The target is the medium chain of a bacterial carbon monoxide dehydrogenase, or possibly one domain of it. The site spans a few strands near its N-terminus, short helical segments further along the chain, and the surrounding loops.

Target sequence: MVTITTVETLQEAAANGGQGTAFLGGGTLLMRGVNYGDQDVSHIVRLRQPQCLAGVSLEGERVRLGACATMATILRSTDVAFLHAVARAVGGPAIRNMATVGGNVYAPHPYGDLAVALLALDAKLRMSDGSEMELERLLATRDTETRLIESVSAVRPSGDDFRFLKVTRVKPRGASVLSIAAWLPRRAGRISGARIAFGAMAPTPVRAPTVEAALEGASLDQNGIDRALQSVANDLNPPDDSLASGWYRMEVAPVHLKRLLLGQGTR

The binder is a 73-residue minibinder with three helices.

Starting sequence: SSRSYLLWLAYGGADSEIDNEDDYEELMRAVDDLHNDLKDADSLSDEELLEILKKAWKAFEEIYEKNERKRRR

Predicted starting complex, target first:
């Protein structure tokens, strides 16, 4: 028998967590507190008014996405147009009407492509208890985290500094064989402070610190990126699954990173 | 289980287990129906919400089972 508890605040929702509990915000379940592959859901906790957490807004040089904002909400906002390609890559229209920012951060392998993009964009989380933490830290500890995400802030990239690429086995839909997000700020024509994140190349979305270091001071051309392409394997540990072997994922990762960094089909 | 896959739909996952195109389109219609049923979620009682979720789960299970039978042929 499934039971529902309705709460008024995200902090109350977090306090009602536990084994067999799923969280519902907006039209979708927030992914927290259970291993859905191994357990039946017996208890649903919902926010009465999730619309308070569904906003998209500017915060100076950053944007803020509410945890209950959907992919469709992202697609309707010109303030986050740089995320539109990412949001369109999440399922089809029906899924995007329901899939949330918070849900995507907790999505299991090989899902979570918005989280990949946010990780590249230096995302920070506001948690249900009012504290802040790095998205990268949450991804590493999400199996034990008891707080819920209220909102995510991320960098507003300039020009074409942000890039995203998703590889699927079946187009136009399907889970990622891999995805890559890159934030490539430049100073005097050379990369300064790049962030590179990969999806489906580890148990969770991860940054590629060896690739990032190899890009520092590099020009965005074939000669400038060669060291970064050669270092991809140092940062990644791709799983095997029904979509692709880890071996295949690793073999194609430098090829797709090259495509992304050289802007194939964009400029 | 089929319930686990149904929950993954709500997180923006693609259901890679649905490989028949007609079944996939039917699943997407069922997701749209759930979205429409939840438009006024803040005014729903817990009982009304649970009935909406049960209806969606039943529809998802029927579609999944139909696709599984086609895969086994």
């Amino acid at each position: 028998m499934v039971t529902i508890t309705t709460v008024e605040t995200l902090q109350e929702a977090a306090a009602n967590g536990g084994q067999g509990t799923a969280f519902l915000g907006g039209g979708t379940l927030l992914m927290r507190g259970v291993n859905y592959g191994d357990q039946d859901v017996s208890h649903i906790v919902r926010l009465r008014q999730p619309q308070c957490l569904a906003g998209v807004s500017l915060e100076g040089e950053r944007v803020r996405l509410g945890a209950c904002a959907t992919m469709a909400t992202i697609l309707r906002s010109t303030d986050v147009a740089f995320l539109h390609a990412v949001a369109r890559a999440v399922g089809g229209p029906a899924i995007r009407n329901m899939a949330t920012v918070g849900g995507n951060v907790y999505a299991p392998h090989p899902y979570g492509d918005l989280a990949v993009a946010l990780l590249a964009l230096d995302a920070k989380l506001r948690m249900s208890d009012g504290s802040e933490m790095e998205l990268e830290r949450l991804l590493a500890t999400r199996d034990t985290e008891t707080r819920l995400i209220e909102s995510v802030s991320a960098v507003r990239p300039s020009g074409d500094d942000f890039r995203f690429l998703k590889v699927t086995r079946v187009k136009p839909r399907g889970a990622s064989v891999l995805s890559i997000a890159a934030w490539l700020p430049r100073r005097a024509g050379r990369i300064s402070g790049a962030r590179i994140a990969f999806g489906a190349m580890a148990p969770t979305p991860v940054r590629a610190p060896t690739v990032e270091a190899a890009l520092e001071g590099a020009s965005l051309d074939q000669n400038g990126i060669d060291r970064a392409l050669q270092s991809v394997a140092n940062d990644l540990n791709p799983p095997d699954d029904s979509l692709a072997s880890g071996w295949y994922r690793m073999e194609v990762a430098p090829v797709h990173l090259k495509r992304l960094l050289l802007g194939q089909g964009t400029r | 289980s089929s319930r686990s896959y149904l929950l993954w739909l709500a997180y923006g996952g693609a259901d890679s287990e649905i490989d028949n195109e007609d079944d996939y389109e039917e699943l997407m219609r069922a997701v749209d129906d759930l979205h429409n049923d939840l438009k006024d979620a803040d005014s729903l009682s817990d009982e009304e919400l649970l009935e909406i979720l049960k209806k969606a789960w039943k529809a998802f299970e029927e579609i999944y089972e139909k696709n599984e039978r086609k895969r086994r042929r």

Initially, helix 1 and the following loop reach target Leu29, Val41 and Tyr111. Helix 2 lies across target Ala94, Ile95 and Met98, while the next loop and helix 3 meet the strands around target Ile4 and Arg46. Everything said here about structures and binding comes from computed predictions, not measurements. Each design mutates the best one so far, called the parent.

## Design 1: G13S, S16G, Y24R

Binder loop residues Gly13 and Ser16 graze target Tyr111, with Gly13 also near Ile95. Tyr24, in binder helix 2, rests against target Arg173. The calculation strongly disfavors the combination.

The binder shifts, leaving Ser13 brushing target Gly174 and Ala175, and neither Gly16 nor Arg24 with a steady partner. Binder Glu21 also loses its salt bridge to Arg173. Repulsion between the arginines is plausible, though the mutations are not separated here.

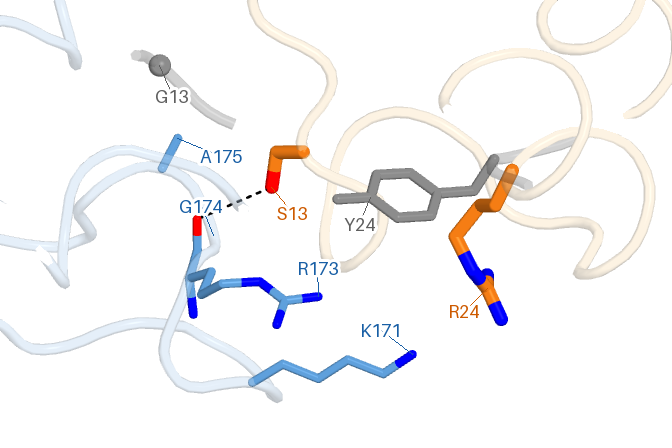
G13S and Y24R near target Arg173, Gly174 and Ala175, with the old binder overlaid on the new pose, old side chains gray, new ones orange and target residues blue. These views use one predicted model apiece and draw its polar contacts as dashes; some don't hold up in repeat predictions, and the text doesn't count them.

## Design 2: S4D

Ser4, at the start of binder helix 1, has no lasting target contact. Aspartate here is expected to help, and this design becomes the parent.

The binder settles differently: its Asp15 meets target Ile95, its Ser16 meets Tyr111, and its Asp42 gains a backbone hydrogen bond to Arg48. Asp4 itself sits near the like-charged target Asp40, so the benefit is probably indirect, perhaps because aspartate suits a helix's first turn.

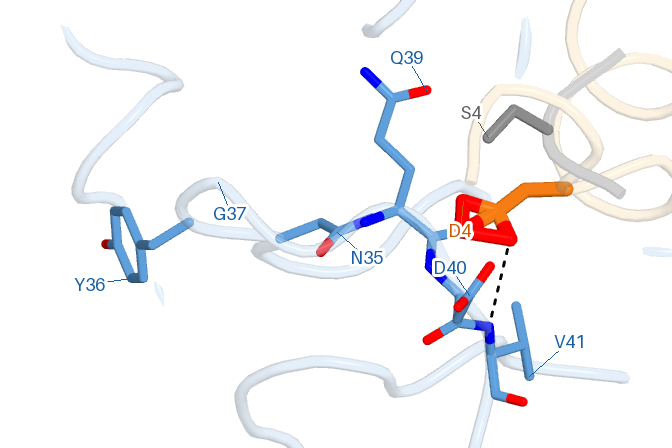
S4D beside target Tyr36, Gln39, Asp40 and Val41.

## Design 3: L44N

Binder Leu44, in the loop before helix 3, makes a backbone hydrogen bond to target Arg46. The mutation is expected to hurt badly.

Asn44 keeps that bond, but distant contacts rearrange, and binder Ala10 loses a backbone hydrogen bond with target Thr100. The local contacts don't explain this; leucine may support the binder's own fold.

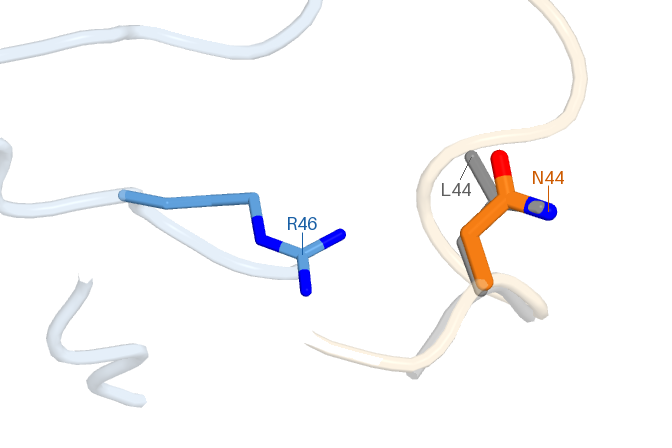
L44N next to target Arg46.

## Design 4: L38Q

In helix 2, binder Leu38 lies against target Gly27. Glutamine is strongly disfavored by the calculation.

The binder can no longer be placed reliably on the target. A likely reason is that covering a glycine suits a nonpolar side chain, whereas a buried amide would need hydrogen-bond partners.

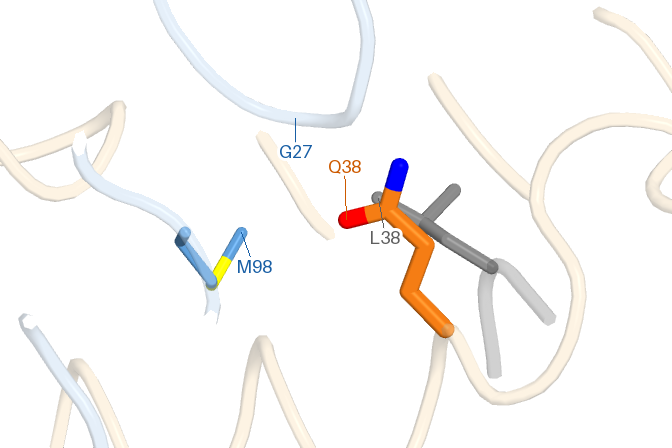
L38Q with target Gly27 and Met98.

## Design 5: Y11S, G13S, M28E

Binder Tyr11, in helix 1, contacts target Ala107, Pro108 and Tyr111, and binder Gly13 skims Tyr111. In helix 2, Met28 covers target Ala94 and Ile95. The calculation favors this set, and all three join S4D in the parent.

Ser11 touches target Ala107 and makes a backbone hydrogen bond to Asn104, while binder Ser13 takes over Pro108 and Tyr111. Glu28 lies against target Gly92 and Ala94 and hydrogen-bonds to the backbone of Ala94 and Ile95. These sit at the start of a target helix, where free NH groups suit a carboxylate. That capping may contribute, but this design alone cannot assign credit.

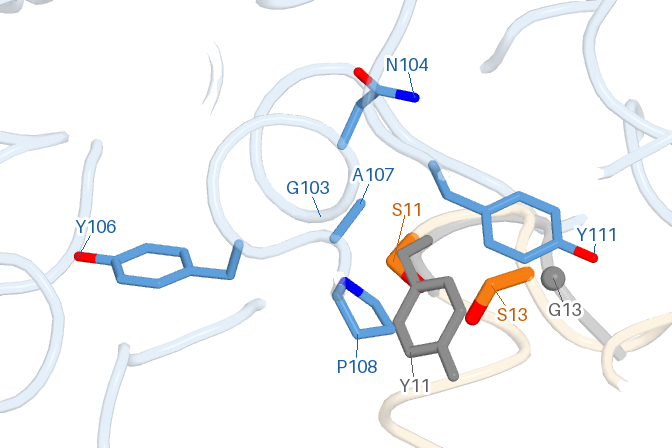
Y11S and G13S among target Asn104, Ala107, Pro108 and Tyr111.

## Design 6: L7Q

Leu7 in binder helix 1 leans on target Met31. The calculation is about neutral on glutamine, so the parent stays.

Gln7 only brushes target Arg32 and Tyr106. New contacts from binder Leu6 to target Ala22 and binder Leu50 to target Ile4 may offset what is lost.

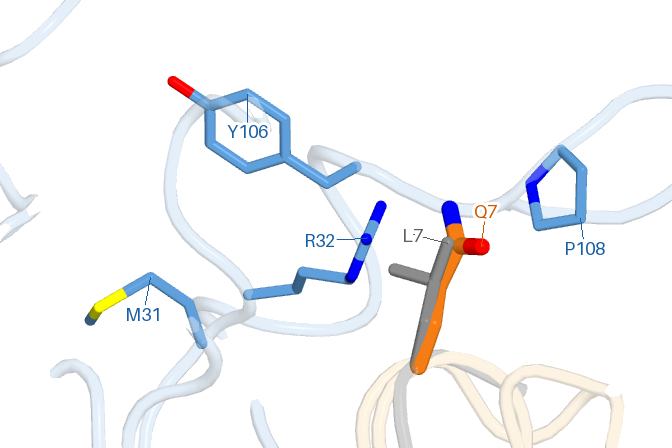
L7Q near target Met31, Arg32 and Tyr106.

## Design 7: N36K

Binder Asn36, in helix 2, has no regular partner on the target. Lysine is expected to make little difference and is not kept.

It finds no partner either, which suggests that the position lies outside the interface.

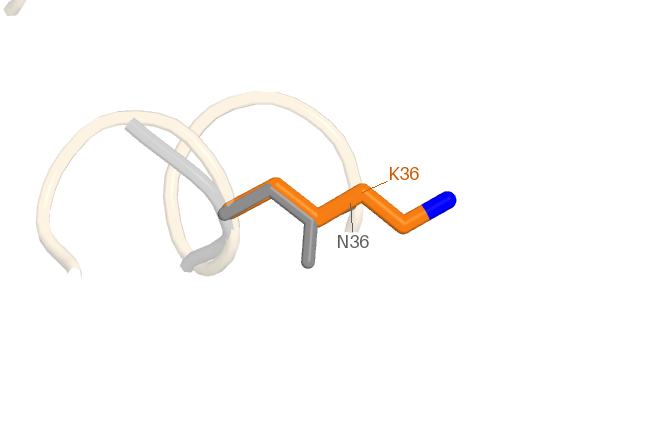
N36K, with no target residue close enough to be drawn.

## Design 8: A10G

Ala10 in binder helix 1 nestles against target Leu29 and Met31, and its backbone hydrogen-bonds to that of target Thr100. Removing its methyl group is expected to hurt a great deal.

The binder adopts another orientation, with Gly10 making no stable contact. Glycine probably costs both a snug hydrophobic fit and helix stability.

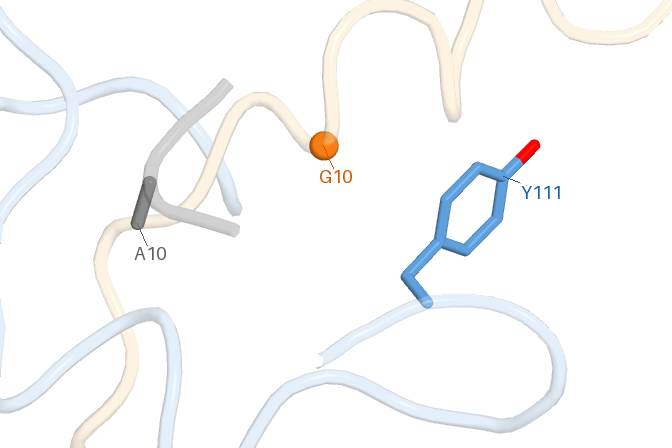
A10G and target Tyr111, with the old binder overlaid on the new pose.

## Design 9: S2A, R3L, A41V

At the binder's N-terminus, Ser2 grazes target Asp40 and Val41, and Arg3 lies against target Gln39 and Asp40. Binder loop residue Ala41 makes a backbone hydrogen bond to target Arg46. Together the mutations are neither favored nor disfavored by the calculation, and the parent is unchanged.

Ala2 remains marginal, and Leu3 finds target Ala22 and Val41. The binder's new Val41 keeps the backbone bond and adds target Gly26. This looks like an even trade of contacts.

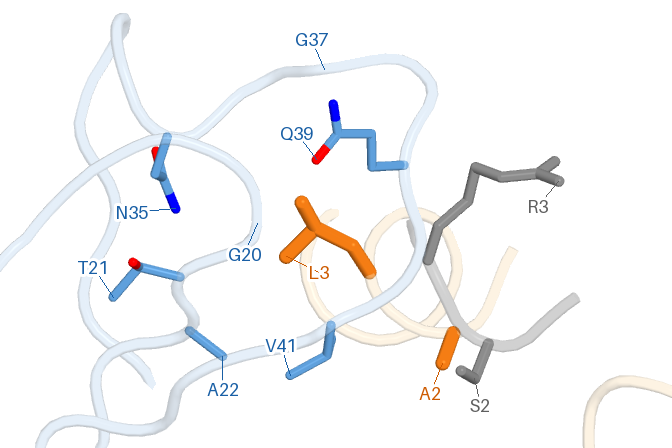
R3L and S2A near target Ala22, Gln39 and Val41.

## Design 10: S13V

Binder Ser13 sits against target Pro108 and Tyr111. The calculation disfavors valine.

Val13 keeps both partners, but binder Ser11 loses its bond to target Asn104, gaining one to Gly103, and binder Ala10 leaves target Met31. The branched side chain may nudge helix 1 out of place.

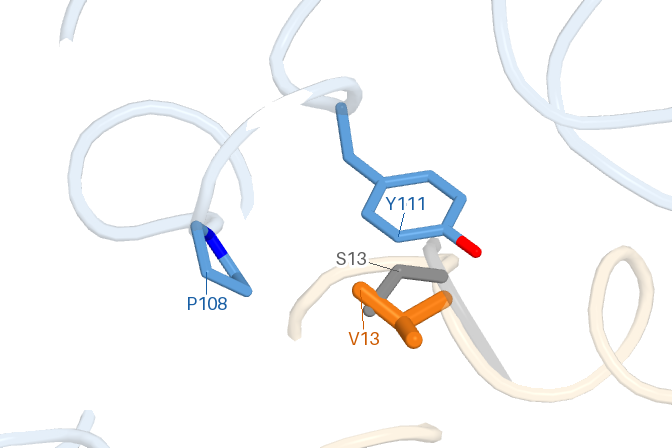
S13V against target Pro108 and Tyr111.

## Design 11: S11Y

This restores the original tyrosine in place of binder Ser11, which contacts target Asn104 and Ala107. The reversion is expected to hurt.

Tyr11 now lies against target Arg32, Gly103 and Tyr106, while binder Leu7, Leu9 and Ser13 lose target Met31, Met98 and Pro108, respectively. This isolates Ser11 as useful in the parent, probably because a small residue lets helix 1 sit close.

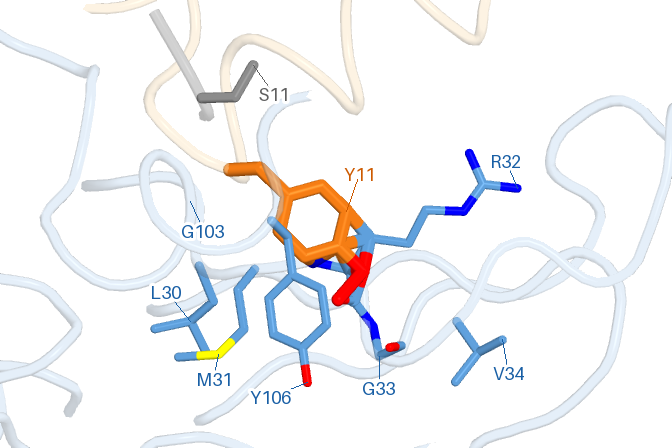
S11Y among target Arg32, Gly103 and Tyr106.

## Design 12: E28Y, A41Y, D46L

Binder Glu28 caps the target helix at Ala94 and Ile95, and binder Ala41 has its backbone bond to target Arg46. Asp46, in binder helix 3, forms a salt bridge with that arginine and touches target Ile4. The trio is disfavored by the calculation.

Tyr41 gains contacts, including hydrogen bonds to the backbone of target Leu24 and Leu47. However, Tyr28 retains only target Ala94, and Leu46 only target Ile4. Losing the cap and salt bridge may outweigh the gains.

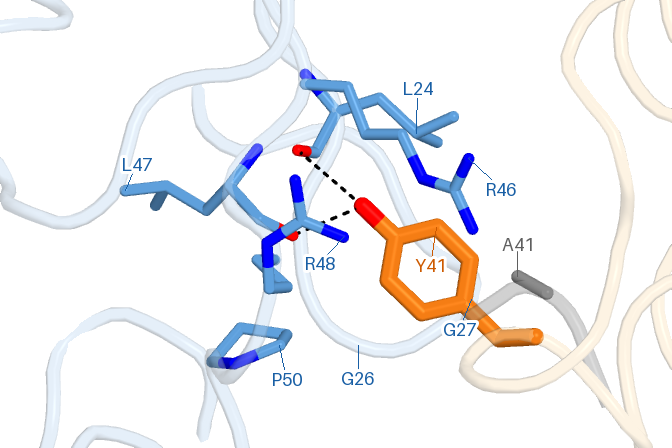
A41Y with target Leu24, Gly27, Arg46 and Leu47.

## Design 13: R3L, L9I, A10G

Binder Arg3 contacts target Gln39 and Asp40. In helix 1, Leu9 spans target Leu29 and Met98, and Ala10 meets target Leu29, Met31 and Thr100. These mutations are expected to hurt.

The binder moves, and Leu3 and Ile9 make only glancing contacts. Gly10 keeps the Thr100 bond but loses the hydrophobic contacts. Given design 8, A10G is the natural suspect, although the penalty is smaller here and L9I is not tested alone.

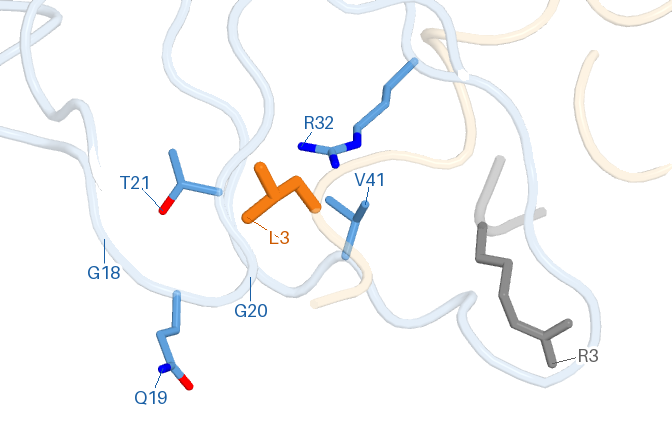
R3L near target Thr21, Arg32 and Val41, with the old binder overlaid on the new pose.

## Design 14: D4G

In the current parent, binder Asp4 has no persistent target contact. The calculation strongly disfavors glycine.

Gly4 just reaches target Thr21 as the binder slides, and binder Ser13, Ala14 and Asp15 lose their respective interactions with target Pro108, Ile95 and Tyr111. As in design 2, the effect seems indirect, possibly through a looser start to helix 1.

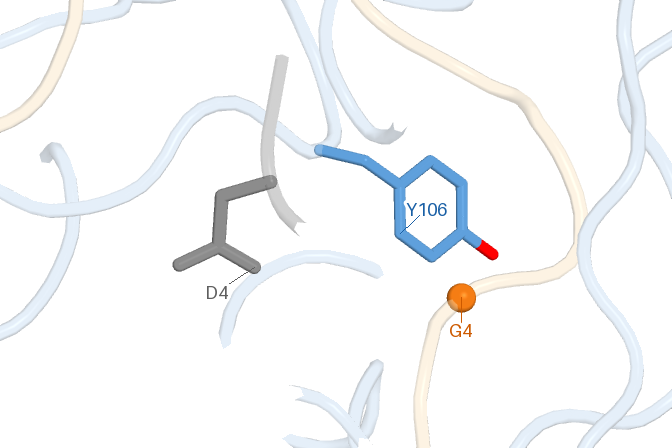
D4G and target Tyr106, with the old binder overlaid on the new pose.

## Design 15: D42E, L53R, W57L

Binder loop residue Asp42 makes a backbone hydrogen bond to target Arg48. In helix 3, Leu53 covers target Ile44 and Trp57 covers target Val41. This combination is expected to hurt severely.

Glu42 bonds to target Gln51 instead, Arg53 stays on Ile44, and Leu57 loses touch with the target. Putting a charge on a hydrophobic patch and removing a large ring could both be costly, as could the altered loop.

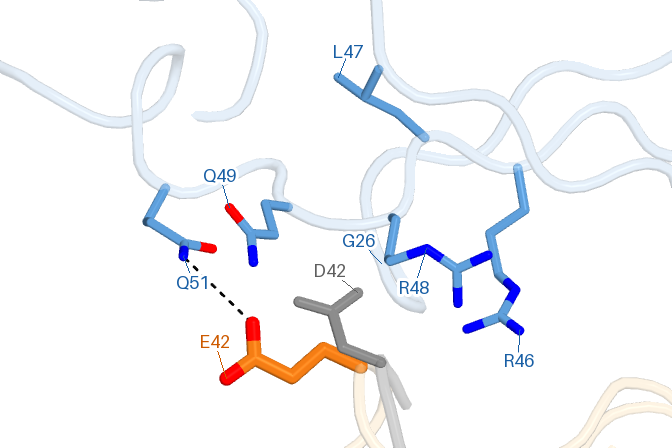
D42E near target Arg46, Arg48 and Gln51.

## Design 16: D4E, L6S, L44E

Binder Asp4 has no steady partner, its helix 1 neighbor Leu6 touches target Leu29, and binder Leu44 has a backbone bond to target Arg46. The calculation disfavors the set.

The binder docks differently, with Glu4 skimming target Phe23 and Leu24, Ser6 skimming target Gly103, and Glu44 disengaged. Replacing the leucines with polar residues may be responsible, consistent with design 3 for position 44.

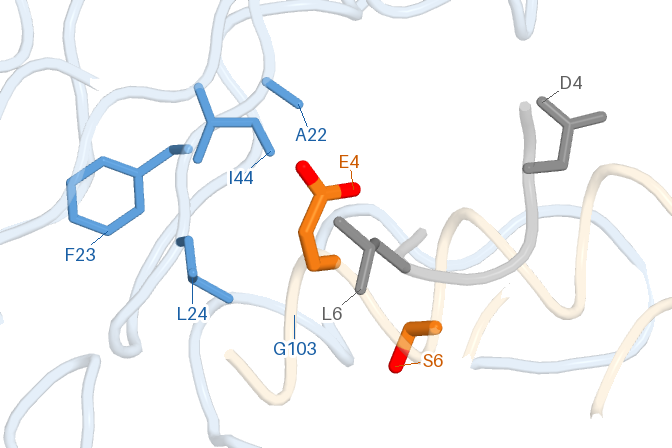
L6S and D4E near target Phe23, Leu24 and Gly103, with the old binder overlaid on the new pose.

## Design 17: V31L

Val31 in binder helix 2 fits among target Ala94, Ile95 and Met98. Leucine is expected to hurt.

Leu31 keeps Ala94 and Ile95 but loses Met98, and the binder's first loop loses its contact with target Pro108 and a hydrogen bond to Tyr111. The longer side chain probably changes how the binder seats.

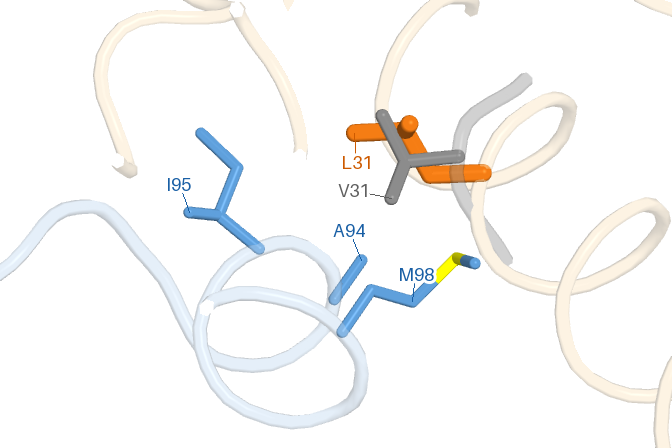
V31L against target Ala94, Ile95 and Met98.

## What the target wants

The best design overall is design 5, which carries S4D, Y11S, G13S and M28E and has a confidently predicted interface.

Final sequence: SSRDYLLWLASGSADSEIDNEDDYEELERAVDDLHNDLKDADSLSDEELLEILKKAWKAFEEIYEKNERKRRR

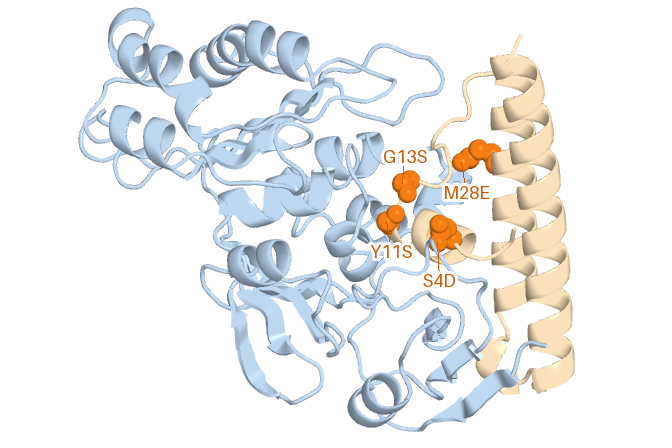
The final complex, with the target pale blue, the binder pale orange and side chains that differ from the start as orange spheres.

In binder helix 1, the predictions favor leucines around target Leu29 and small residues at the closest approach: alanine at 10, serine at 11 and serine at 13 in the following loop. They also favor aspartate at 4, despite its lack of a steady partner.

In helix 2, the favored arrangement has Glu28 capping the target helix, though that mutation is never tested alone, compact Val31 beside target Ala94, Ile95 and Met98, and Leu38 over target Gly27. Beyond it, the predictions favor keeping binder Leu44. The best model also retains the loop's backbone bonds to target Arg46 and Arg48, the salt bridge from binder Asp46, and hydrophobic Leu53 and Trp57 over target Ile44 and Val41, although evidence for those side chains comes from combined mutations.

Binder positions 2, 3, 7, 36 and 41 tolerate at least some change. The predictions argue against glycine at 4 or 10, extra bulk at 11, 13 or 31, and polar replacements for the leucines at 38 and 44.